# Antibody Fv substitutions against transmembrane protein 254

The target is transmembrane protein 254 from oysters (Ostreidae), possibly a single domain of it. The site is mostly helical, with some loop, and mixes aromatic, polar and charged side chains.

Target sequence: MADANYFRFVNVGWAILISTGLAVLAWSYHDPEGIPWIFGPLGQLGTFLGKTYPKVIKNIYYGTIVIHVLEALYSIKVCSDKGLSSSATGKWFLQTFVFGFASFLQLNKAKKVKLT

Starting Fv: VH: DVQLQESGPSLVKPSQTLSLTCSVTGDLSIFNVWSWIRKFPGNRLEYMGYVYFGGITSYNPSLKSRISITRDTSKNQYYLDLNSVTTEDTATYYCANQSDGYWGQGTLVTVSA VL: DIVLTQSPATLSVTPGNSVSLSCRASQSVDKYLHWYQQKSHESPRLLIKYAKKSMSGIPSRFSGSGSGTDFTLSINSVETEDFGMYFCQQLYDPPYTFGGGTKLEIK

Predicted starting complex, target first:
């Protein structure tokens, strides 16, 4: 059944993976020496890149923000095309900003609400 | 505490290879980036290159054809080889972990016929 | 290569007075600028990293400021142990070049 308020959280596996990557990236740019040991080899890579190639990390950090903003803006169009409510659209925008394509995996399952 | 000690010959003849060893002792952060820096007469510092704990190296392009930085993690030692030296390579050579502020005492290497 | 220009080359000061040392980069190095002190016959000592972050054990009279291309090391109330060479280094884009240094000497 079509639901104008349809919203689903990203898959937990994707949420963990993307959150971990974003956290390491942000630490690599802002405080490469403070990356917690629990991140293991990924954290070591982040520390290395942040200390040794800060220009590369800066470009990746801002590039990621730009890509996520564009994806979040595109999610508004997708929500509009599916007839979703303003409340649902806001939820999809915020989730897509954080999780990017993984959010779209759930958004694409929404059934189009028929307009009258 | 972390201590770094450079060792090697103090005199090298032109066209030979300058070889130095950096011995590291003590407890360091998990971020081990080891650099070689030299100070020329007249107080000019030059960054030569580094090695990361995974064996990844980066060299100053001005030295790339002549420089090699290697490591022996079992001995906690880091090595500098500079090929085909000239009198212009006379300098005090330091090993350092620049991000944590640990520098060796430095070793003067004179290149002279 | 990013060129760091330090000025003045020599700075004479009476102990108790305050000074500022300049480091200018040929292109932006963001916050990735370190300040070192080197006294005669000693190894360089890292004072300030990332332009503004004082290292542990560095007296509070040392402070760093700036970003991008213009950086300043300030020493409030210079003490006799502060005399020596001061270098800046950028760690933004390899090779990680040093400035030519500023000699701080007693007037």
């Amino acid at each position: 059944m079509a639901d104008a308020n349809y919203f689903r959280f990203v898959n937990v596996g994707w949420a963990i993976l993307i959150s971990t990557g974003l956290a390491v990236l942000a630490w690599s740019y802002h405080d490469p020496e403070g990356i917690p040991w629990i991140f293991g080899p990924l954290g070591q890579l982040g520390t290395f890149l942040g200390k040794t190639y800060p220009k590369v990390i800066k470009n990746i950090y801002y590039g990621t923000i730009v890509i996520h903003v564009l994806e979040a803006l595109y999610s508004i169009k997708v929500c509009s095309d599916k007839g979703l409510s303003s409340s649902a659209t806001g939820k999809w925008f915020l989730q897509t900003f954080v999780f990017g394509f993984a959010s779209f995996l759930q958004l694409n399952k929404a059934k189009k609400v028929k307009l009258t | 505490d972390v201590q770094l000690q450079e060792s090697g010959p103090s005199l090298v003849k032109p066209s030979q290879t300058l070889s130095l060893t950096c011995s590291v002792t003590g407890d360091l952060s998990i971020f081990n980036v080891w650099s070689w820096i030299r100070k020329f007469p007249g107080n000019r510092l030059e960054y030569m290159g580094y090695v990361y704990f995974g064996g990844i190296t980066s060299y100053n392009p001005s030295l790339k054809s002549r420089i090699s930085i290697t490591r022996d993690t079992s001995k906690n030692q880091y090595y500098l080889d500079l090929n085909s030296v000239t009198t212009e390579d006379t300098a005090t050579y330091y090993c350092a972990n620049q991000s944590d502020g640990y520098w060796g005492q430095g070793t003067l290497v004179t290149v002279s016929a | 290569d990013i060129v760091l220009t330090q000025s003045p080359a020599t700075l004479s000061v009476t102990p108790g007075n305050s000074v500022s040392l300049s480091c200018r980069a040929s292109q932006s190095v963001d916050k990735y600028l370190h300040w070192y002190q080197q006294k005669s016959h000693e190894s360089p000592r890292l004072l300030i990293k990332y332009a503004k972050k004082s290292m542990s054990g560095i007296p509070s009279r040392f402070s760093g400021s700036g970003s991008g291309t213009d950086f300043t090391l300030s020493i409030n109330s210079v003490e006799t142990e502060d005399f020596g060479m001061y270098f800046c280094q950028q760690l933004y884009d390899p090779p990680y070049t040093f400035g030519g240094g500023t000699k701080l000497e007693i007037k």

Every structure and outcome here is computed; none comes from an assay. Numbering is sequential along each chain. Binder residues are marked heavy or light, and unmarked residues belong to the target.

## Heavy Tyr50Lys, Phe53Tyr, Ile56Thr; light Tyr32Leu

Initially, heavy Tyr50 hydrogen-bonds to target Tyr53 and light Tyr32 rests against Pro54, while heavy Phe53 and Ile56 make no consistent contact. Of the two designs, the starting one is the better predicted binder and remains the running best. The variant cannot be placed reliably, so its contacts offer no explanation.

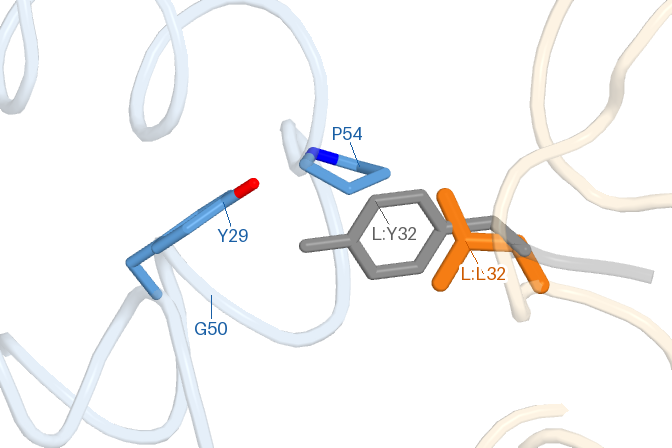
Light Tyr32Leu, old side chain gray and new orange, with target Tyr29, Gly50 and Pro54 in blue. Throughout, dashed lines are the polar contacts of just the one model drawn; only those that persist from model to model count as bonds in the text.

## Heavy Tyr52Glu, Phe53Gly; light Tyr96Phe

Heavy Tyr52 lies against Phe48, heavy Phe53 has no regular partner, and light Tyr96 hydrogen-bonds to the Thr52 backbone. Under these substitutions, predicted affinity goes up, and all three carry forward.

Heavy Glu52 keeps the Phe48 contact and hydrogen-bonds to Tyr53. Heavy Gly53 stays unengaged, and light Phe96, lacking a hydroxyl, only grazes Thr52. A carboxylate is a good acceptor for a tyrosine hydroxyl, which may help, though no substitution is tested alone.

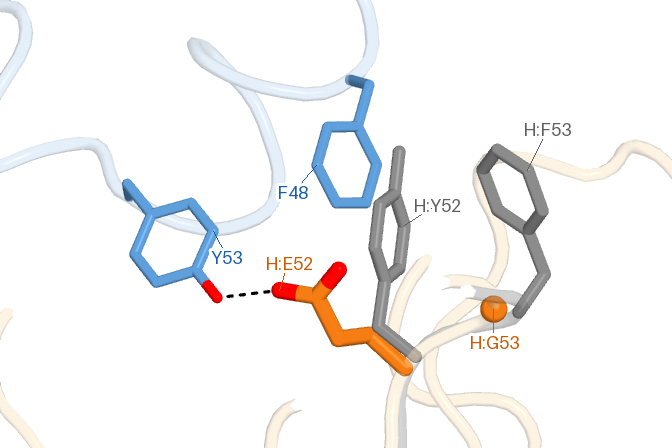
Heavy Tyr52Glu and Phe53Gly with target Phe48 and Tyr53, the old binder overlaid on the new pose.

## Heavy Phe31Tyr, Tyr50Arg

Heavy Phe31 covers Gln44, Leu45 and Phe48, while heavy Tyr50 now just brushes Tyr53. Placed in the running best, the pair favorably shifts predicted binding, and both are kept.

Heavy Tyr31 covers the same patch, and heavy Arg50 hydrogen-bonds to the Thr52 backbone, plausibly because its long side chain brings a donor to the carbonyl. Heavy Glu52 also settles against Tyr53, while heavy Val33 loosens from Thr52.

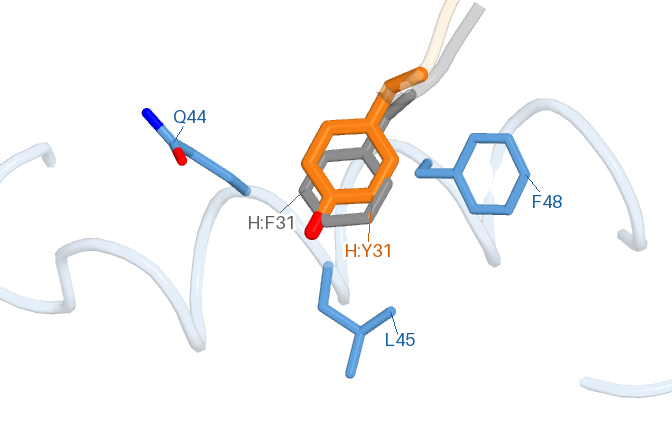
Heavy Phe31Tyr with target Gln44, Leu45 and Phe48.

## Heavy Arg50Tyr; light Asp30Leu, Tyr32Val, Leu91Tyr

Heavy Arg50 bonds to the Thr52 backbone. Light Asp30 hydrogen-bonds to Tyr29 and salt-bridges Lys58, light Tyr32 meets Pro54, and light Leu91 grazes it. The modelled interface after these substitutions is plausibly less stable, so none is kept.

Light Leu30 touches Tyr29 and Lys58 without polar bonds, and heavy Tyr50, light Val32 and light Tyr91 hardly reach the target. The lost bonds probably outweigh small gains elsewhere.

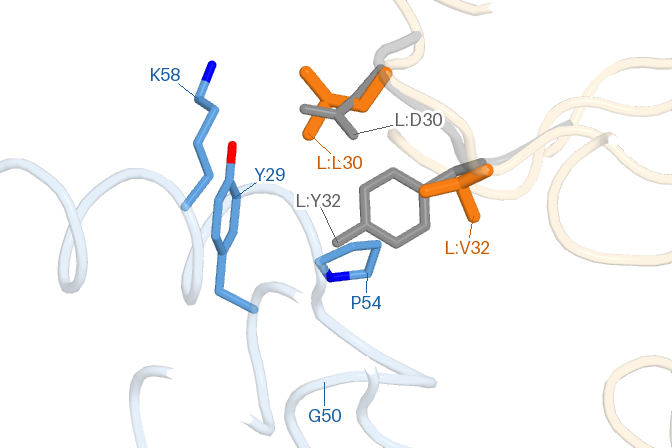
Light Asp30Leu and Tyr32Val with target Tyr29, Pro54 and Lys58.

## Heavy Tyr31Ile; light Tyr50Phe, Asp93Trp

Heavy Tyr31 covers the Phe48 patch, light Tyr50 skims Pro32, Glu33 and Lys51, and light Asp93 salt-bridges Lys55. Between the running best and this variant, the prediction favors the running best.

Heavy Ile31 loses the patch, perhaps lacking a ring's reach and flat face. Light Phe50 remains peripheral, and light Trp93 lies against Lys55 without pairing its charge.

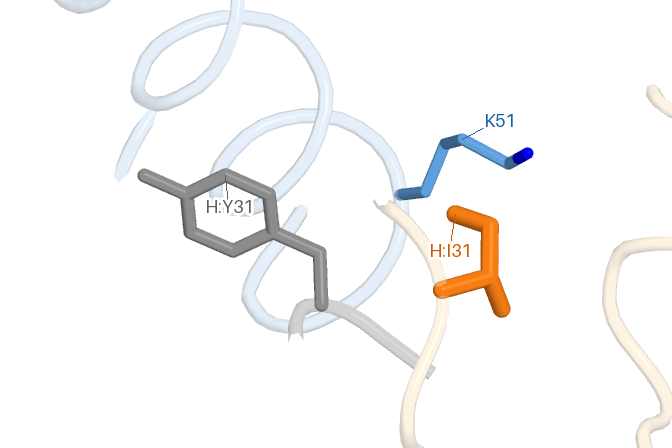
Heavy Tyr31Ile with target Lys51, the old binder overlaid on the new pose.

## Heavy Tyr31Lys, Val33Asp; light Tyr50Phe, Tyr92Trp

Heavy Tyr31 holds the Phe48 patch, and heavy Val33 grazes Phe48 and Thr52. Light Tyr50 skims the Glu33 region, and light Tyr92 lies along Lys55 and Lys58. Under this set, computed affinity goes down, and the running best stands.

Light Trp92 adds Pro54, but heavy Lys31 finds no lasting partner, and heavy Asp33 and light Phe50 remain marginal. Uncovering the patch may cost more than the new contacts repay.

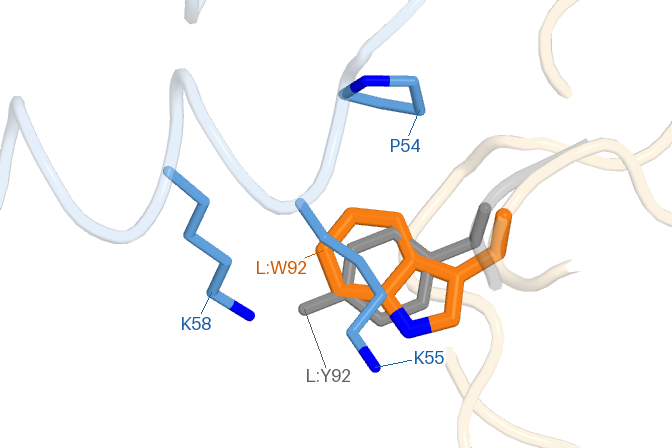
Light Tyr92Trp with target Pro54, Lys55 and Lys58.

## Heavy Arg50Tyr; light Tyr32His

Heavy Arg50 bonds to the Thr52 backbone, and light Tyr32 sits against Pro54. In the running best, this pair unfavorably shifts predicted binding and is dropped.

Light His32 preserves the proline contact, but heavy Tyr50 merely brushes Tyr53. Heavy Glu52 loosens from Tyr53, and light Asp30 and Lys31 lose their bonds to Tyr29. Removing the arginine is the likelier cause.

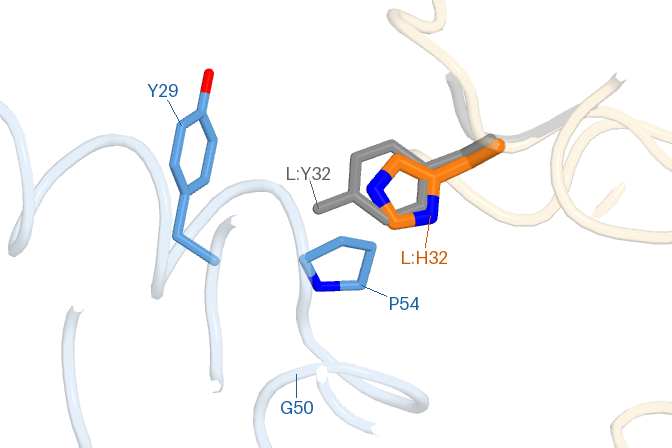
Light Tyr32His with target Tyr29, Gly50 and Pro54.

## Heavy Tyr31Met; light Leu91Pro, Tyr92Glu

Heavy Tyr31 covers the Phe48 patch, light Leu91 grazes Pro54, and light Tyr92 meets Lys55 and Lys58. The resulting interface is predicted to be less stable, and the running best stays.

Light Glu92 touches Lys55 and salt-bridges Lys58, while light Pro91 remains marginal. Heavy Met31 leaves the patch, suggesting that hydrophobicity alone does not replace a ring there.

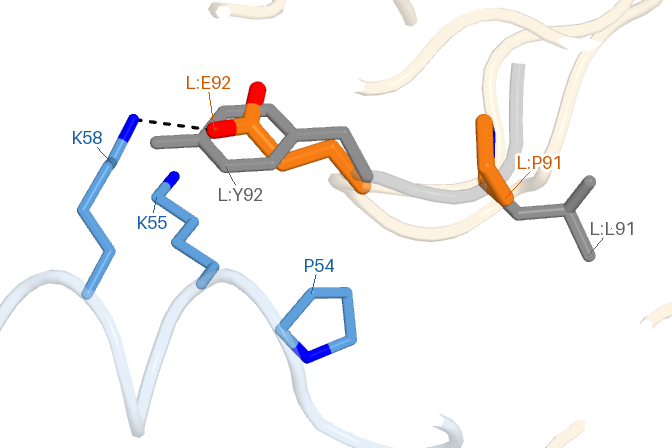
Light Tyr92Glu and Leu91Pro with target Pro54, Lys55 and Lys58.

## Heavy Ser99Val; light Tyr32Leu, Tyr50Trp, Tyr92Lys

Heavy Ser99 and light Tyr50 skim Glu33 and Lys51. Light Tyr32 meets Pro54, and light Tyr92 meets Lys55 and Lys58. Of the two designs, the running best is by far the better predicted binder.

The variant has no dependable pose. Light Lys92 could repel the target lysines, but that remains a guess.

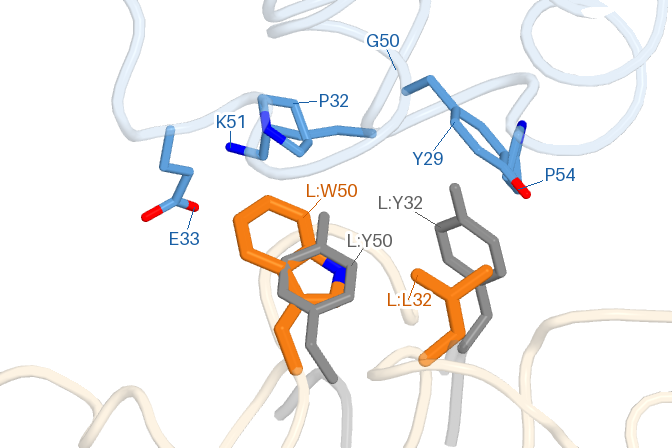
Light Tyr50Trp and Tyr32Leu with target Pro32, Glu33, Lys51 and Pro54.

## Heavy Ile56Val, Ser99Arg; light Asp93Ser

Heavy Ile56 grazes Tyr53, heavy Ser99 skims Glu33 and Lys51, and light Asp93 salt-bridges Lys55. Under these substitutions, predicted affinity falls sharply, and none carries forward.

Heavy Val56 changes little, and light Ser93 loses the bridge. Heavy Arg99 presses against Lys51, bringing like charges together, a plausible source of the penalty.

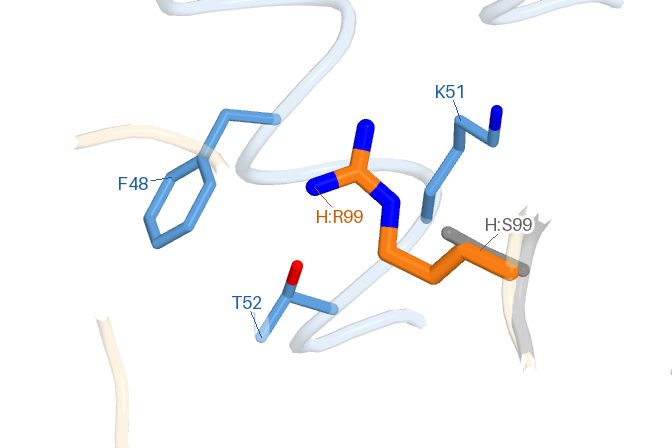
Heavy Ser99Arg with target Phe48, Lys51 and Thr52.

## Light Tyr32Asn, Asp93Thr

Light Tyr32 rests on Pro54, and light Asp93 pairs with Lys55. Placed in the running best, these substitutions leave predicted binding about where it was, and are not adopted.

Light Asn32 keeps the proline contact, light Thr93 scarcely reaches Lys55, and light Tyr92 slips off Lys58. The Lys55 bridge thus looks dispensable here, pointing toward heavy Arg99 in the previous variant.

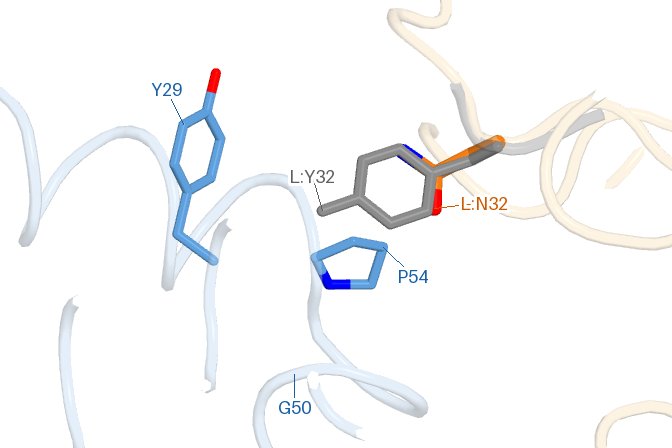
Light Tyr32Asn with target Tyr29, Gly50 and Pro54.

## Light Lys31Tyr, Tyr32His, Lys49Arg, Tyr92Phe

Light Lys31 hydrogen-bonds to the backbone of Tyr29 and His30, and light Tyr32 meets Pro54. Light Lys49, in the framework, salt-bridges Glu33 but lies near Lys51. Light Tyr92 touches Lys55 and Lys58. The modelled interface afterward is plausibly more stable, and this variant becomes the running best.

Light Tyr31 keeps the Tyr29 bond and lies against His30 and Pro32. Light His32 retains Pro54, which light Phe92 now also reaches. Light Arg49 both bridges and packs against Glu33.

Nearby, light Tyr50 meets Lys51, light Lys53 bridges Asp31, and heavy Asp100 no longer crowds Glu33, though light Asp30 loses its Tyr29 bond. Broader packing and better charge matching probably both contribute.

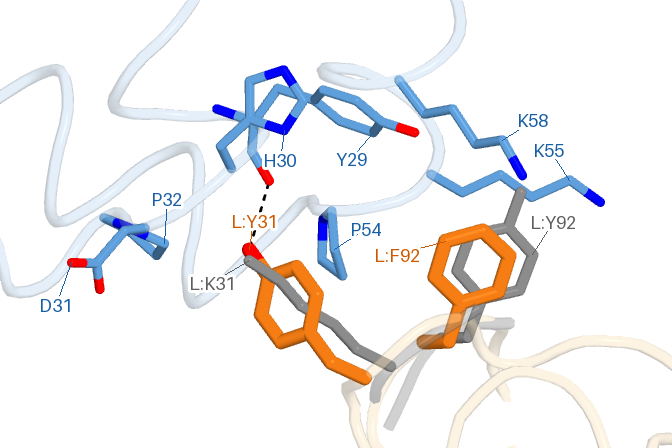
Light Lys31Tyr and Tyr92Phe with target Tyr29, His30, Pro32, Pro54, Lys55 and Lys58.

## Heavy Tyr31Gly; light Tyr31Phe, Arg49Leu, Tyr50Leu

Heavy Tyr31 covers Gln44 and Phe48, and light Tyr31 engages Tyr29, His30 and Pro32. Light Arg49 bridges Glu33, and light Tyr50 meets Glu33 and Lys51. Against this variant, the running best is much the better predicted binder.

Heavy Gly31 loses the patch, light Phe31 loses the backbone bond, and light Leu50 hardly touches Glu33. Neither light Leu49 nor light Lys53 bridges Glu33, so the penalty probably has several sources.

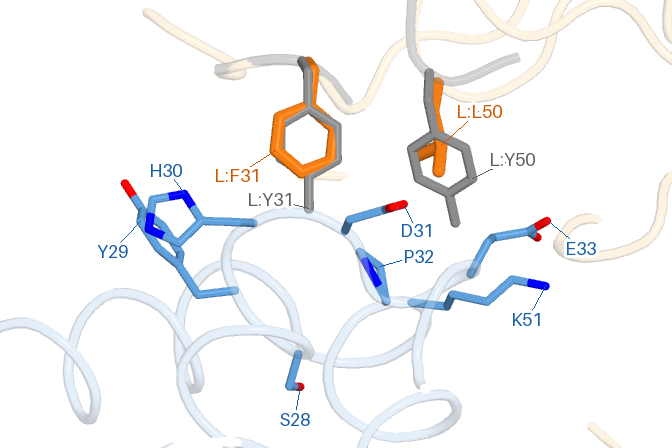
Light Tyr31Phe and Tyr50Leu with target Tyr29, His30, Pro32, Glu33 and Lys51.

## Heavy Val33Tyr, Arg50Ala

Heavy Val33 grazes Phe48 and Thr52, and heavy Arg50 bonds to the Thr52 backbone. Under this pair, expected affinity goes down, and neither is kept.

Heavy Tyr33 reaches Thr52, but heavy Ala50 has no steady partner and heavy Glu52 loosens from Tyr53. Added packing apparently fails to replace the arginine's bond.

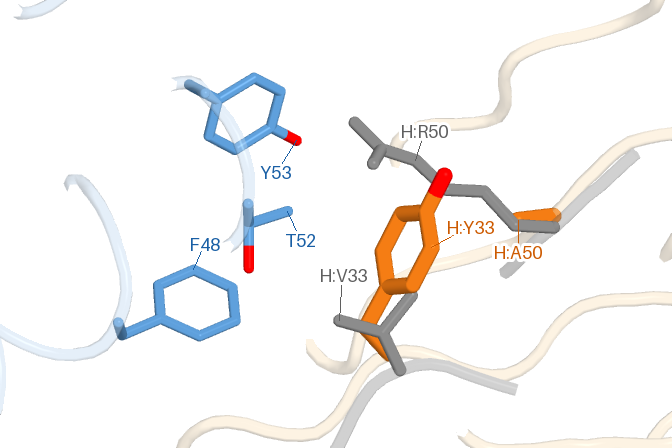
Heavy Val33Tyr and Arg50Ala with target Phe48, Thr52 and Tyr53.

## Heavy Arg50Met, Ser99Ile; light Tyr50Gln, Phe92Met

Heavy Arg50 bonds to Thr52, and heavy Ser99 grazes Lys51. Light Tyr50 meets Glu33 and Lys51, while light Phe92 spans Pro54, Lys55 and Lys58. In the running best, these substitutions unfavorably shift computed binding and are set aside.

Light Met92 keeps its partners and heavy Ile99 leans on Lys51. Heavy Met50 cannot donate the backbone bond and light Gln50 only skims the surface, the likelier costs.

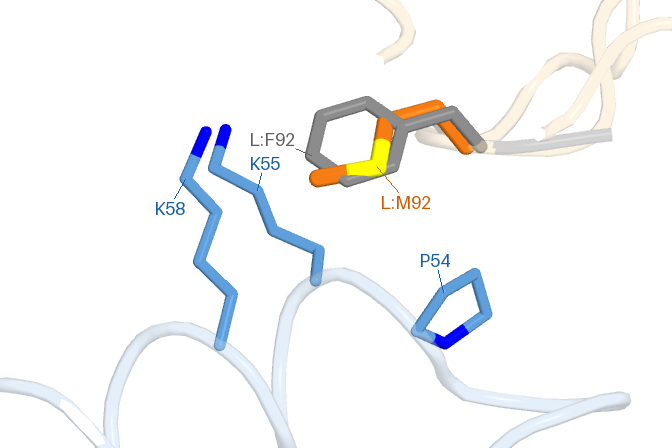
Light Phe92Met with target Pro54, Lys55 and Lys58.

## Heavy Gln98Asn; light Tyr31Lys, His32Tyr, Phe92Tyr

Heavy Gln98 has no consistent contact. Light Tyr31 engages Tyr29, His30 and Pro32, light His32 meets Pro54, and light Phe92 spans Pro54, Lys55 and Lys58. The interface after these substitutions is predicted to be far less stable, so the running best holds.

Heavy Asn98 stays unengaged. Light Lys31 regains its backbone bonds without the ring's packing, light Tyr32 keeps Pro54, and light Tyr92 loses it. Light Lys53 releases Glu33, which heavy Asp100 again approaches. Light Arg49 remains, so it probably does not explain the earlier gain alone.

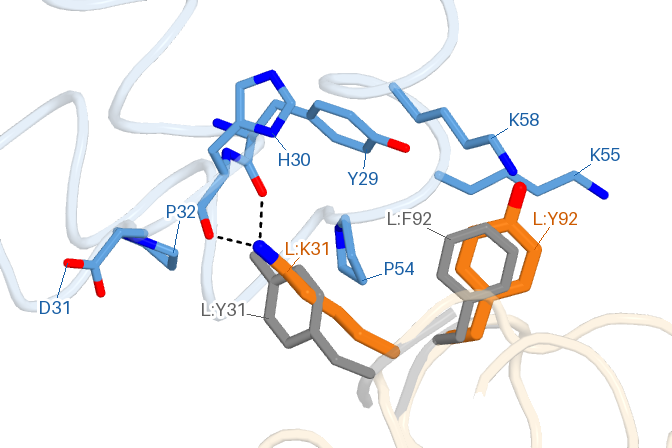
Light Tyr31Lys and Phe92Tyr with target Tyr29, His30, Pro32, Pro54, Lys55 and Lys58.

## The overall best design

The best design carries heavy Phe31Tyr, Tyr50Arg, Tyr52Glu and Phe53Gly, with light Lys31Tyr, Tyr32His, Lys49Arg, Tyr92Phe and Tyr96Phe. Its interface is confidently modelled, and its predicted binding is far better than the starting design's.

Final Fv: VH: DVQLQESGPSLVKPSQTLSLTCSVTGDLSIYNVWSWIRKFPGNRLEYMGRVEGGGITSYNPSLKSRISITRDTSKNQYYLDLNSVTTEDTATYYCANQSDGYWGQGTLVTVSA VL: DIVLTQSPATLSVTPGNSVSLSCRASQSVDYHLHWYQQKSHESPRLLIRYAKKSMSGIPSRFSGSGSGTDFTLSINSVETEDFGMYFCQQLFDPPFTFGGGTKLEIK

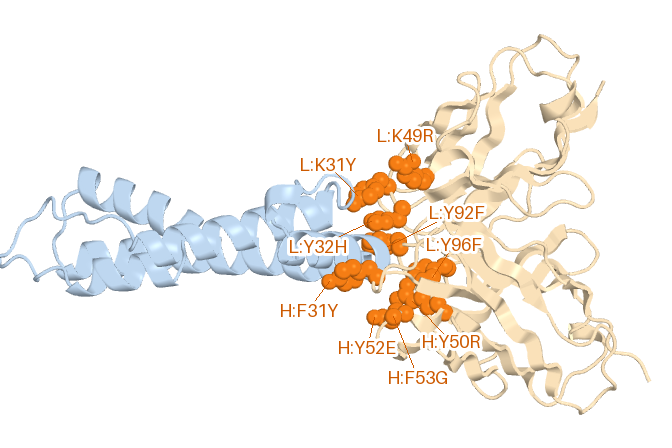
The final complex, target pale blue and binder pale orange, with side chains that differ from the start as orange spheres.

## What the target wants

On the heavy chain, the predictions favor an aromatic ring at 31 over target Gln44 and Phe48, arginine at 50 for the Thr52 backbone, and glutamate at 52 for Tyr53.

On the light chain, they favor tyrosine at 31 for Tyr29, His30 and Pro32, and tyrosine at 50 against Glu33 and Lys51. Histidine at 32 and phenylalanine at 92 cover Pro54, although asparagine at 32 also appears tolerated. Light Arg49 and Lys53 complement the acidic Asp31 and Glu33 loop. Light Asp30 pairs with Lys58, while the bridge from light Asp93 to Lys55 seems optional.

The predictions disfavor losing the ring at heavy 31 or the arginine at heavy 50, leucine or valine at light 32, and larger side chains at heavy 99, especially a positive one beside Lys51. Because every variant combines substitutions, each single-position preference remains an inference.